Swaps in an antibody Fv against a glycine cleavage system H protein

The target is glycine cleavage system H protein from a Dehalococcoidia bacterium: MGEGEPTQTPHDLAYSNDHLWVRRDGGEALLGVTAFACDQLGEIVYVELPEAGTVLHQDEPFGVIESVKSVSDLFAPVSGLVVERNDAAVGAPEVIGQSPYGEGWLLRVSVGDEGEMDSLMDATTYRETFLGD

The starting Fv, with heavy and light chains each numbered sequentially: VH: EVQLVQSGAEVKKPGASVKVSCKASGYTFTSYDMSWVRQAPGQRLEWMGYIGRIFGITKYNEKFTGRVTITRDTSASTAYMELSSLRSEDTAVYYCARDLLGRRKGGNFAFDYWGQGTLVTVSS VL: DIQMTQSPSSLSASVGDRVTITCRASQDIDDYLNWYQQKPGKAPKLLLYYTDNLESGVPSRFSGSGSGTDYTLTISSLQPEDFATYFCQQYYKLRLTFGGGTKVEIK

Predicted complex (target, then binder):
Amino acid sequence: MGEGEPTQTPHDLAYSNDHLWVRRDGGEALLGVTAFACDQLGEIVYVELPEAGTVLHQDEPFGVIESVKSVSDLFAPVSGLVVERNDAAVGAPEVIGQSPYGEGWLLRVSVGDEGEMDSLMDATTYRETFLGD
Amino acid sequence: EVQLVQSGAEVKKPGASVKVSCKASGYTFTSYDMSWVRQAPGQRLEWMGYIGRIFGITKYNEKFTGRVTITRDTSASTAYMELSSLRSEDTAVYYCARDLLGRRKGGNFAFDYWGQGTLVTVSS
Amino acid sequence: DIQMTQSPSSLSASVGDRVTITCRASQDIDDYLNWYQQKPGKAPKLLLYYTDNLESGVPSRFSGSGSGTDYTLTISSLQPEDFATYFCQQYYKLRLTFGGGTKVEIK
Repeated sequence: MGEGEPTQTPHDLAYSNDHLWVRRDGGEALLGVTAFACDQLGEIVYVELPEAGTVLHQDEPFGVIESVKSVSDLFAPVSGLVVERNDAAVGAPEVIGQSPYGEGWLLRVSVGDEGEMDSLMDATTYRETFLGD
Repeated sequence: EVQLVQSGAEVKKPGASVKVSCKASGYTFTSYDMSWVRQAPGQRLEWMGYIGRIFGITKYNEKFTGRVTITRDTSASTAYMELSSLRSEDTAVYYCARDLLGRRKGGNFAFDYWGQGTLVTVSS
Repeated sequence: DIQMTQSPSSLSASVGDRVTITCRASQDIDDYLNWYQQKPGKAPKLLLYYTDNLESGVPSRFSGSGSGTDYTLTISSLQPEDFATYFCQQYYKLRLTFGGGTKVEIK
């Protein structure tokens, strides 16, 4: 994905104001960082994520991501129990920017409060809000 | 108690730049977005842009794109707004404003705490 | 940009009066609307957010209502400390605009 290619925003995902995407899979969800945010971060060099068994609370910090440019907390888009952490991304953080919607996922969670999904944006709204579409 | 304390009043010539600071205390600075809003004499409030709590991602009002830069120093709990190429119509009171957390129904961008305001006067 | 039109631009009222101020958006803003009070020389103060949620510490005589393009701030019984300028702010899709304000003066 070089300069000049359109930033991808898959239509089957939900998006938070803090630039996390959520892919639903029944009562579980995958979480990751949007391609737009990865572009803003630049080369990702470090990520710190909670172990399985950790409880996330919507809008609270759950981890840390670091690029060559900056360090930032990651904020939970939804509350839930961490079922699986992507240890491949922890070991090779560059995958997060290289494949943000695929291999670069961060956590799988069991969703604790289904109503929280209503606070998230669809792809069209996310693009209009942050990318100017 | 939450406080946003801004730098003092400025007098500038047309064509100059101004940088206003906003020091936050009483809360975790990196847990909230910060917006900048101005009010020219006798005019409505005008949103200039914000800096997001995550990644330092900014979004600017298109009216100011190219002239405004919003930054922050998280170690100093301080946000900054710089406006370049000043004109007389940029004379206004400039406010920083903390965003109420956006996970309440309907998202964020309600400003629950405001700085005291910084008067910037642009005159020949 | 979404234009916010407030009515009236000013009004005079007596202590104890019910005051109603309206904002009309140029398009549907899906209840993404906040209300502020501003006194001369002071920063705005948040009164209501997301149409009808009362901010902490704001007296219950303030209330909000509306949907779509039409929104209302009501002060059920005006008090001497309520003369100020009131304005709405929409934030639909992060395109924030403010209303022109309504100045409330006490007779």

All structures and effects here come from computation, so however plausible, they remain predictions that no experiment has checked.

Heavy Ile54 in CDR-H2 rests against target Asp18 and Phe75, and heavy Leu101 in CDR-H3 grazes target Asp59. What do p.Ile54Tyr and p.Leu101Val do together? The mutant scores far below the starting design, which remains the template for further swaps. The model cannot place it reliably. A tyrosine ring may be too bulky at 54, though the valine could also contribute.

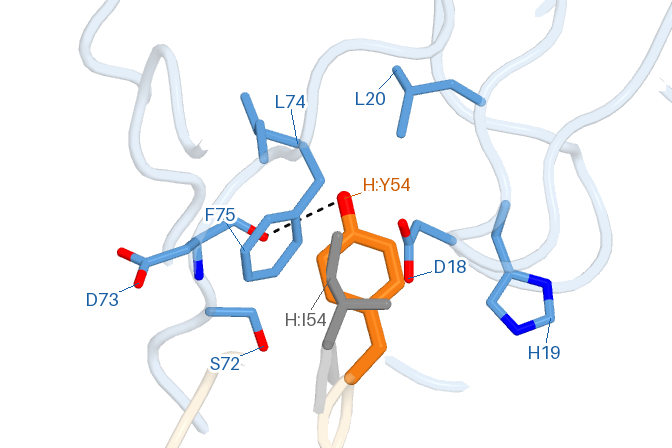
Heavy p.Ile54Tyr near target Asp18 and Phe75, with the old side chain gray, the new one orange and target residues blue. In every panel, a dashed line is a polar contact in that particular model; the discussion ignores those that don't recur across predictions.

Heavy Tyr50 brushes target Phe130, while heavy Ile57 lies against target His19, Phe36, Ala37 and Gln40. How do p.Tyr50Leu and p.Ile57Leu fare? They bring a large predicted loss, with no dependable binding mode. Leucine keeps the hydrophobicity of isoleucine but branches differently, and at 50 it removes a ring that may support CDR-H2. Either could be responsible.

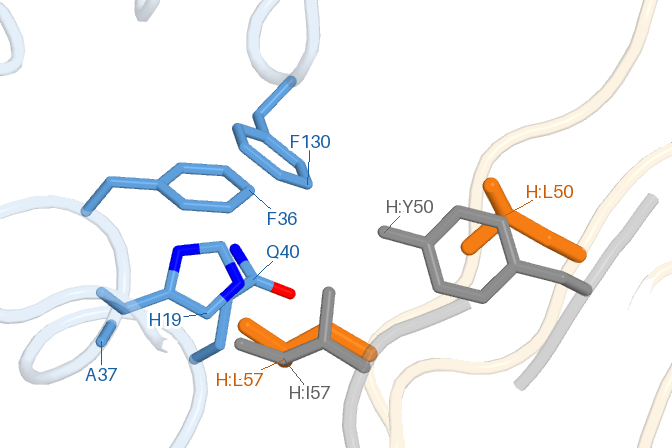
Heavy p.Ile57Leu and p.Tyr50Leu with target His19, Phe36, Ala37, Gln40 and Phe130.

What if heavy Ile54, against target Asp18 and Phe75, and heavy Leu101, at the edge of target Asp59, instead take p.Ile54Ala and p.Leu101Asn? This mutant scores far above the template and replaces it. Ala54 keeps both neighbors, while Asn101 makes no lasting contact. A methyl group may be all that fits comfortably at 54, and asparagine may suit an exposed spot better than leucine, but the two effects cannot be separated.

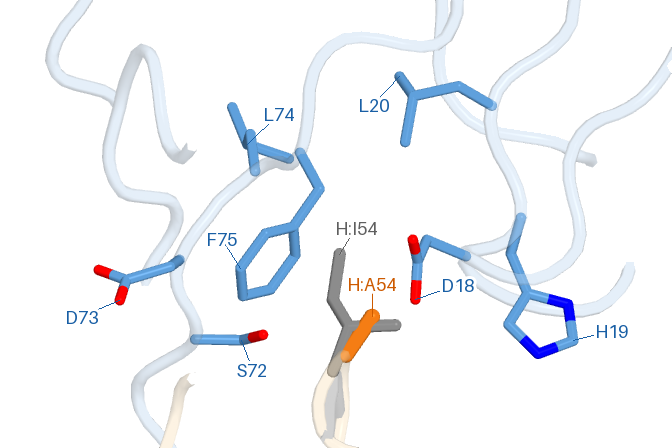
Heavy p.Ile54Ala beside target Asp18 and Phe75.

Heavy Arg53 leans on target Asp18 and Phe75, forms salt bridges with Asp18 and Asp59, and hydrogen bonds to the Asp59 backbone. Light Lys93 in CDR-L3 just reaches target Thr129. What follows from heavy p.Arg53Pro with light p.Lys93Arg? The pair is predicted to be strongly deleterious, and no reliable complex emerges. The light swap conserves charge, so proline is the likelier cause: it cannot pair with the aspartates and it constrains the backbone.

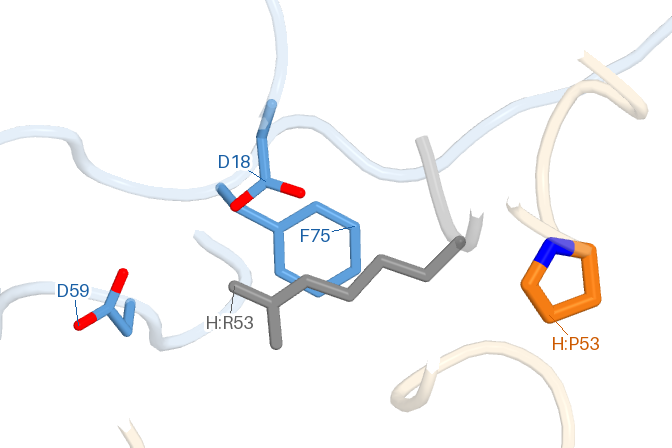
Heavy p.Arg53Pro, drawn on the template's pose, with target Asp18, Asp59 and Phe75.

Heavy Phe55 nestles among target His19, Val33, Ala37, Leu41, Ile65, Ser72 and Leu74, with a backbone hydrogen bond to Ser72. What is the effect of p.Phe55Asn, along with p.Tyr50Val at the heavy residue skimming target Phe130? It is computed to be highly unfavorable, leaving the docking uncertain. A small polar amide is probably a poor filling for this largely hydrophobic pocket, and losing the ring at 50 may add to the cost.

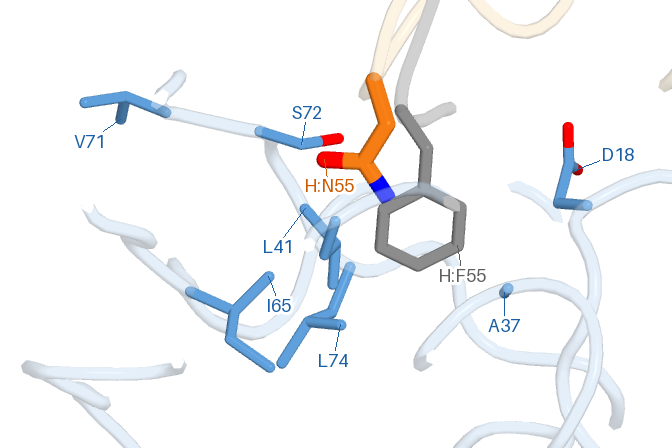
Heavy p.Phe55Asn, drawn on the template's pose, among target Ala37, Leu41, Ile65, Ser72 and Leu74.

Heavy Ile57 covers target His19, Phe36, Ala37 and Gln40, and heavy Gly102 lightly meets target Asp59. Where do p.Ile57Phe and p.Gly102His leave the design? They are predicted to be neutral, and the template stands. Phe57 covers the same four residues, so this mostly helical patch seems to have room for a ring. His102 holds no contact. Heavy Arg103 gains salt bridges to target Asp18 and Asp59 while heavy Phe55 loses target Val33, changes that may offset each other.

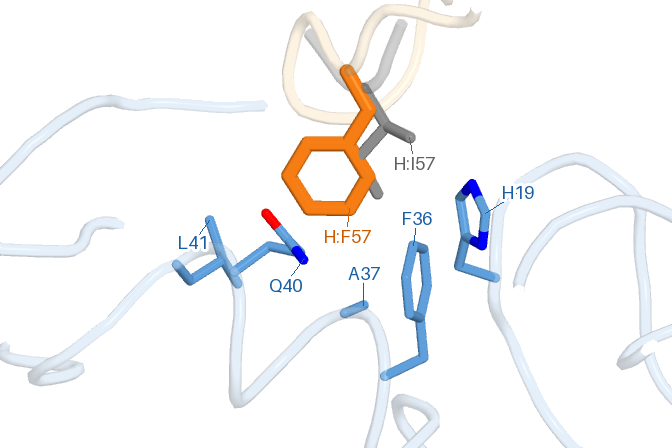
Heavy p.Ile57Phe against target His19, Phe36, Ala37 and Gln40.

Heavy Ala54 touches target Asp18 and Phe75, whereas heavy Gly107 in CDR-H3 has no regular partner. How does a mutant with p.Ala54Leu and p.Gly107Val compare? It scores below the template. Leu54 keeps both neighbors and Val107 grazes target Asn17, but the Fv shifts. CDR-H3 picks up contacts with target Asn17, Asp59 and Met121, while heavy Arg53 loses target Phe75 and its hydrogen bond to the Asp59 backbone. Extra bulk at 54 may be nudging the arginine out of place.

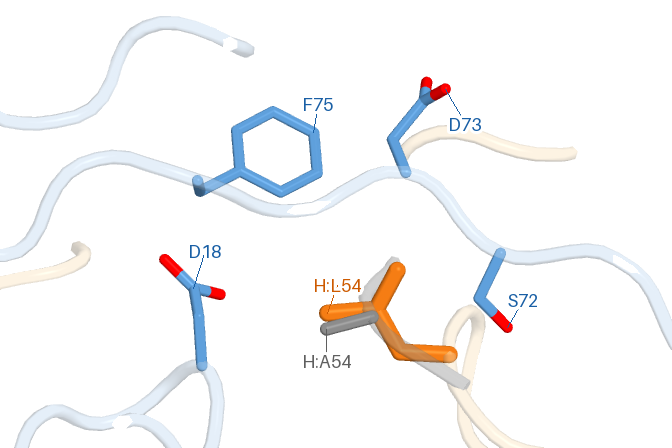
Heavy p.Ala54Leu near target Asp18, Ser72, Asp73 and Phe75.

Heavy Arg53 bridges target Asp18 and Asp59, and heavy Ile57 sits on the patch around target Phe36. What comes of p.Arg53Tyr with p.Ile57Asn? A large loss is predicted, and the model finds no convincing placement. Tyrosine lacks the charge that complements the aspartates, and asparagine offers less nonpolar surface to the helix, so both swaps plausibly cost something.

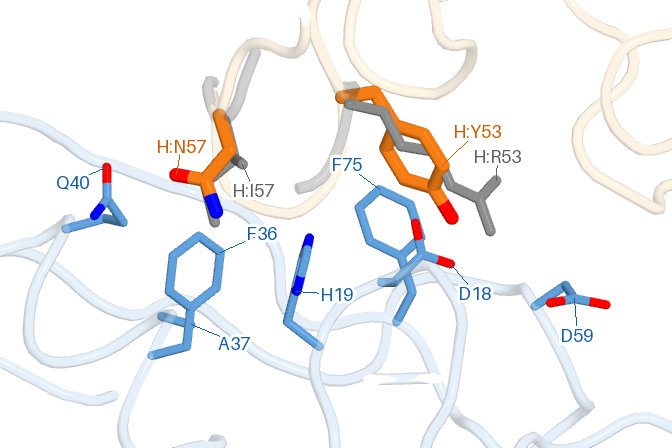
Heavy p.Arg53Tyr and p.Ile57Asn, drawn on the template's pose, with target Asp18, Phe36, Gln40, Asp59 and Phe75.

Heavy Tyr32 in CDR-H1 makes no persistent contact, while heavy Arg53 meets target Phe75 as well as the two aspartates. What happens with p.Tyr32Ser and p.Arg53Leu? The mutant scores far below the template and has no trustworthy pose. Leucine could mimic the arginine's hydrocarbon stem but not its charged tip, which suggests that packing alone is insufficient here. An indirect effect of the serine remains possible.

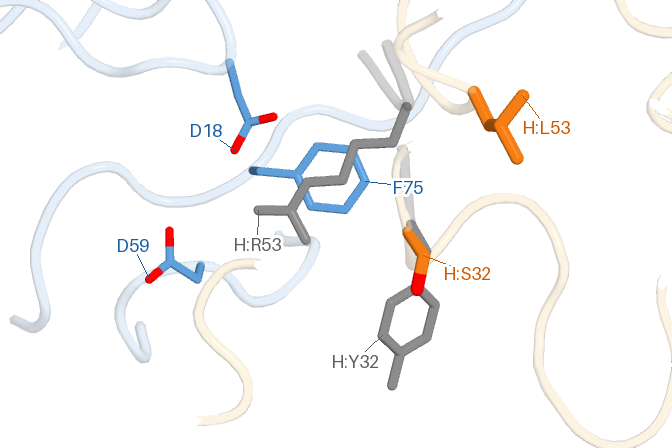
Heavy p.Arg53Leu and p.Tyr32Ser, drawn on the template's pose, with target Asp18, Asp59 and Phe75.

Heavy Lys59 hydrogen bonds to the backbone of target Thr129, and heavy Ala54 adjoins target Asp18 and Phe75. How are p.Ala54Tyr and p.Lys59His received? They are predicted to be severely deleterious, with the Fv's position unresolved. Tyrosine at 54 has now accompanied this result with two different partner swaps, which points to crowding. The shorter histidine might also miss Thr129.

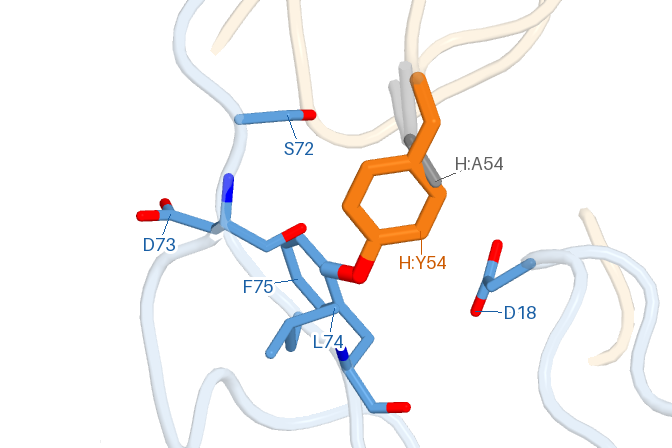
Heavy p.Ala54Tyr near target Asp18, Asp73 and Phe75.

What about p.Tyr50Phe and p.Ala54Val, at the heavy residues that brush target Phe130 and abut target Asp18 and Phe75, respectively? The combination is computed to be unfavorable. Both new residues keep the old contacts, but heavy Phe55 loses target His19 and Leu74. Valine's branch may unseat the phenylalanine next door, although the missing hydroxyl at 50 could matter too.

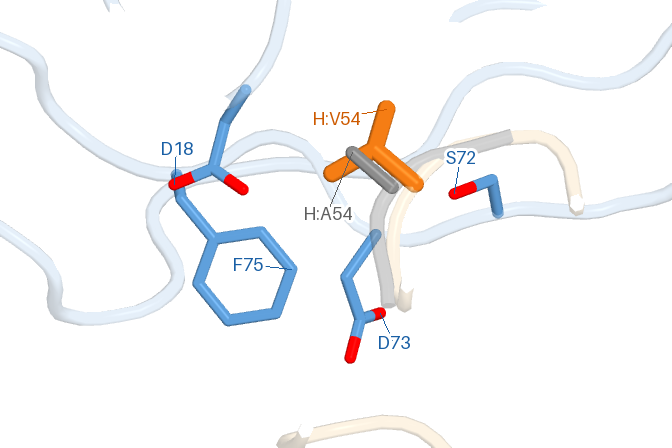
Heavy p.Ala54Val beside target Asp18, Ser72, Asp73 and Phe75.

Light Leu94 rests on target Thr129, and heavy Arg53 pairs with target Asp18 and Asp59. What results from heavy p.Arg53Asn with light p.Leu94Asn? The predicted loss is large, and no credible complex forms in the model. Asparagine can hydrogen bond, but it is short and uncharged. Like proline, tyrosine and leucine, it probably cannot hold both aspartates from 53. The light swap's share is unknown.

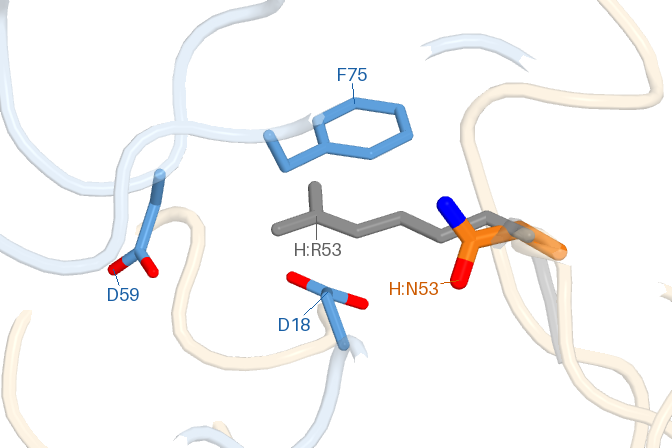
Heavy p.Arg53Asn with target Asp18, Asp59 and Phe75.

In CDR-L3, light Leu94 lies on target Thr129 and light Arg95 just meets target Glu128. How does the design respond to p.Leu94Lys and p.Arg95Leu? It scores about level with the template, which is kept. Lys94 still lies on Thr129 and adds a hydrogen bond to target Asn17, while Leu95 has no stable contact. Lysine's long stem can apparently stand in for leucine, and the pair leaves net charge unchanged.

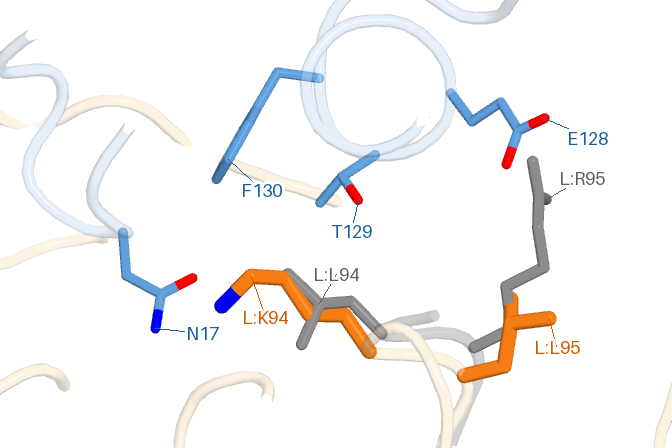
Light p.Leu94Lys and p.Arg95Leu with target Asn17, Glu128, Thr129 and Phe130.

Heavy Ala54 meets target Asp18 and Phe75, and light Leu94 meets target Thr129. What does heavy p.Ala54Leu do alongside light p.Leu94Ser? This mutant is computed to be very unfavorable, and its binding mode is unclear. The earlier Leu54 mutant lost less, so serine may compound the crowding by being too short to cover Thr129.

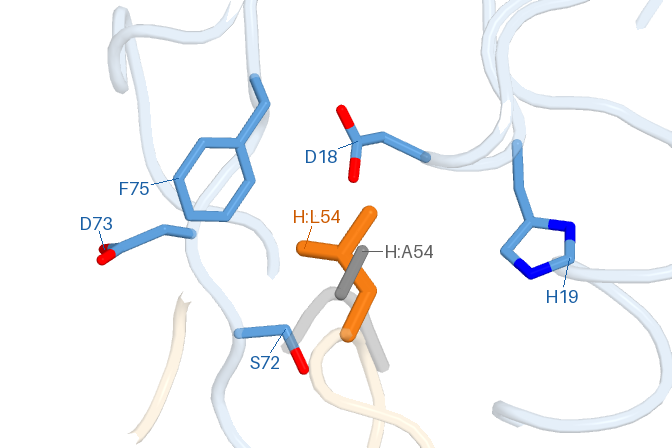
Heavy p.Ala54Leu near target Asp18, His19 and Phe75.

Heavy Phe55 fills the pocket that includes target Val33, Leu41 and Ile65, and heavy Lys59 bonds to the target's Thr129 backbone. What is the outcome of p.Phe55Tyr with p.Lys59Asn? The mutant scores below the template. Asn59 preserves the hydrogen bond, and Tyr55 keeps every contact except Val33. Burying a hydroxyl among nonpolar residues may be costly, as may removing a positive charge facing an acidic target.

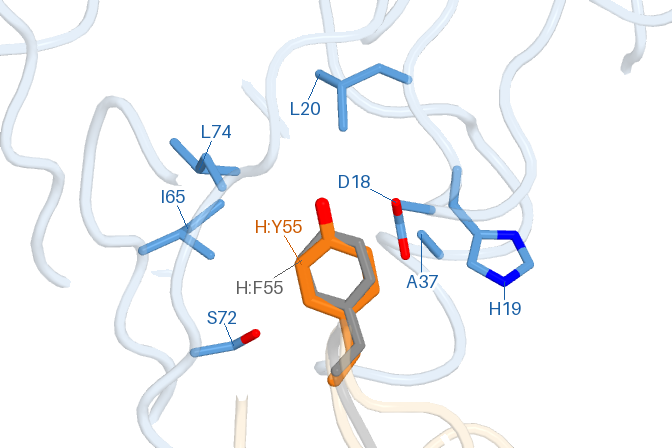
Heavy p.Phe55Tyr among target His19, Ala37, Ile65, Ser72 and Leu74.

Neither heavy Arg103 in CDR-H3 nor light Tyr32 in CDR-L1 touches the target consistently in the template. What do heavy p.Arg103Tyr and light p.Tyr32Glu bring? They are predicted to be beneficial, and this mutant becomes the template. Tyr103 brushes target Asp59 and Phe75, while Glu32 stays out of contact. Such faint contacts do not explain the gain, and neither swap can be credited alone.

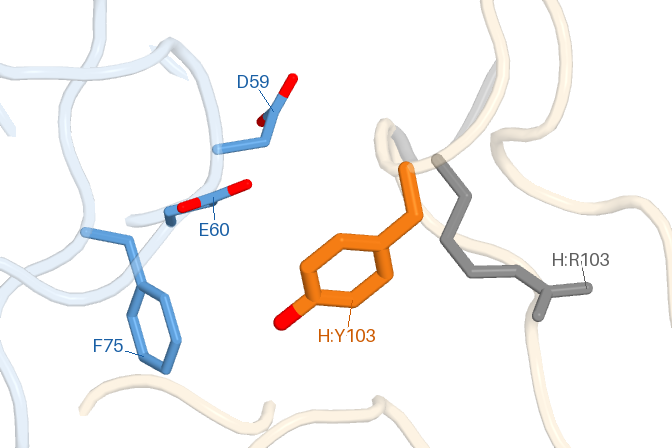
Heavy p.Arg103Tyr near target Asp59, Glu60 and Phe75.

Heavy Thr30 in CDR-H1 skims target Asp73 and Phe75, and heavy Phe55 occupies the pocket by target Leu41 and Ile65. How do p.Thr30Asp and p.Phe55Thr turn out? They score far below the template, without a dependable pose. Threonine, like asparagine, would leave much of the pocket empty, and Asp30 may be repelled by Asp73.

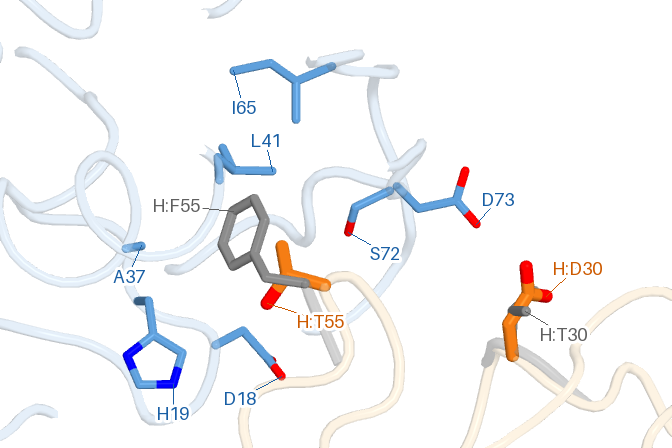
Heavy p.Phe55Thr and p.Thr30Asp, drawn on the template's pose, with target Leu41, Ile65, Ser72 and Asp73.

The best design carries heavy p.Ile54Ala, p.Leu101Asn and p.Arg103Tyr with light p.Tyr32Glu. It scores far above the start and has a confidently modelled interface.

Its sequence is: VH: EVQLVQSGAEVKKPGASVKVSCKASGYTFTSYDMSWVRQAPGQRLEWMGYIGRAFGITKYNEKFTGRVTITRDTSASTAYMELSSLRSEDTAVYYCARDLNGYRKGGNFAFDYWGQGTLVTVSS VL: DIQMTQSPSSLSASVGDRVTITCRASQDIDDELNWYQQKPGKAPKLLLYYTDNLESGVPSRFSGSGSGTDYTLTISSLQPEDFATYFCQQYYKLRLTFGGGTKVEIK

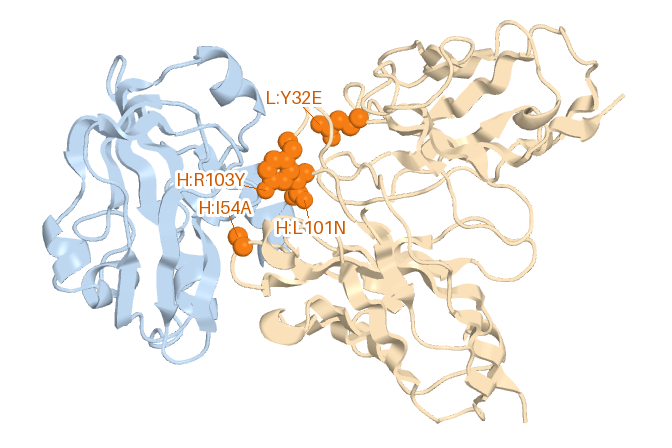
The whole final complex, with the target pale blue, the binder pale orange and side chains that differ from the start as orange spheres.

Because every mutant carries two swaps, the preferences at single positions are inferences. The predictions favor an interface carried by CDR-H2: arginine at heavy 53 to pair with target Asp18 and Asp59, a residue as small as alanine at heavy 54 against target Phe75, and phenylalanine at heavy 55 in the hydrophobic pocket. Heavy 57 suits isoleucine or phenylalanine over target Phe36 and Ala37. Near target Thr129, the predictions favor keeping heavy Lys59 for its hydrogen bond to the backbone and a long side chain, leucine or lysine, at light 94. Heavy Tyr50 also appears worth keeping, while heavy 101 to 103 seem more open to change. The things to avoid are an uncharged residue at heavy 53, bulk at heavy 54, and a small or polar side chain at heavy 55.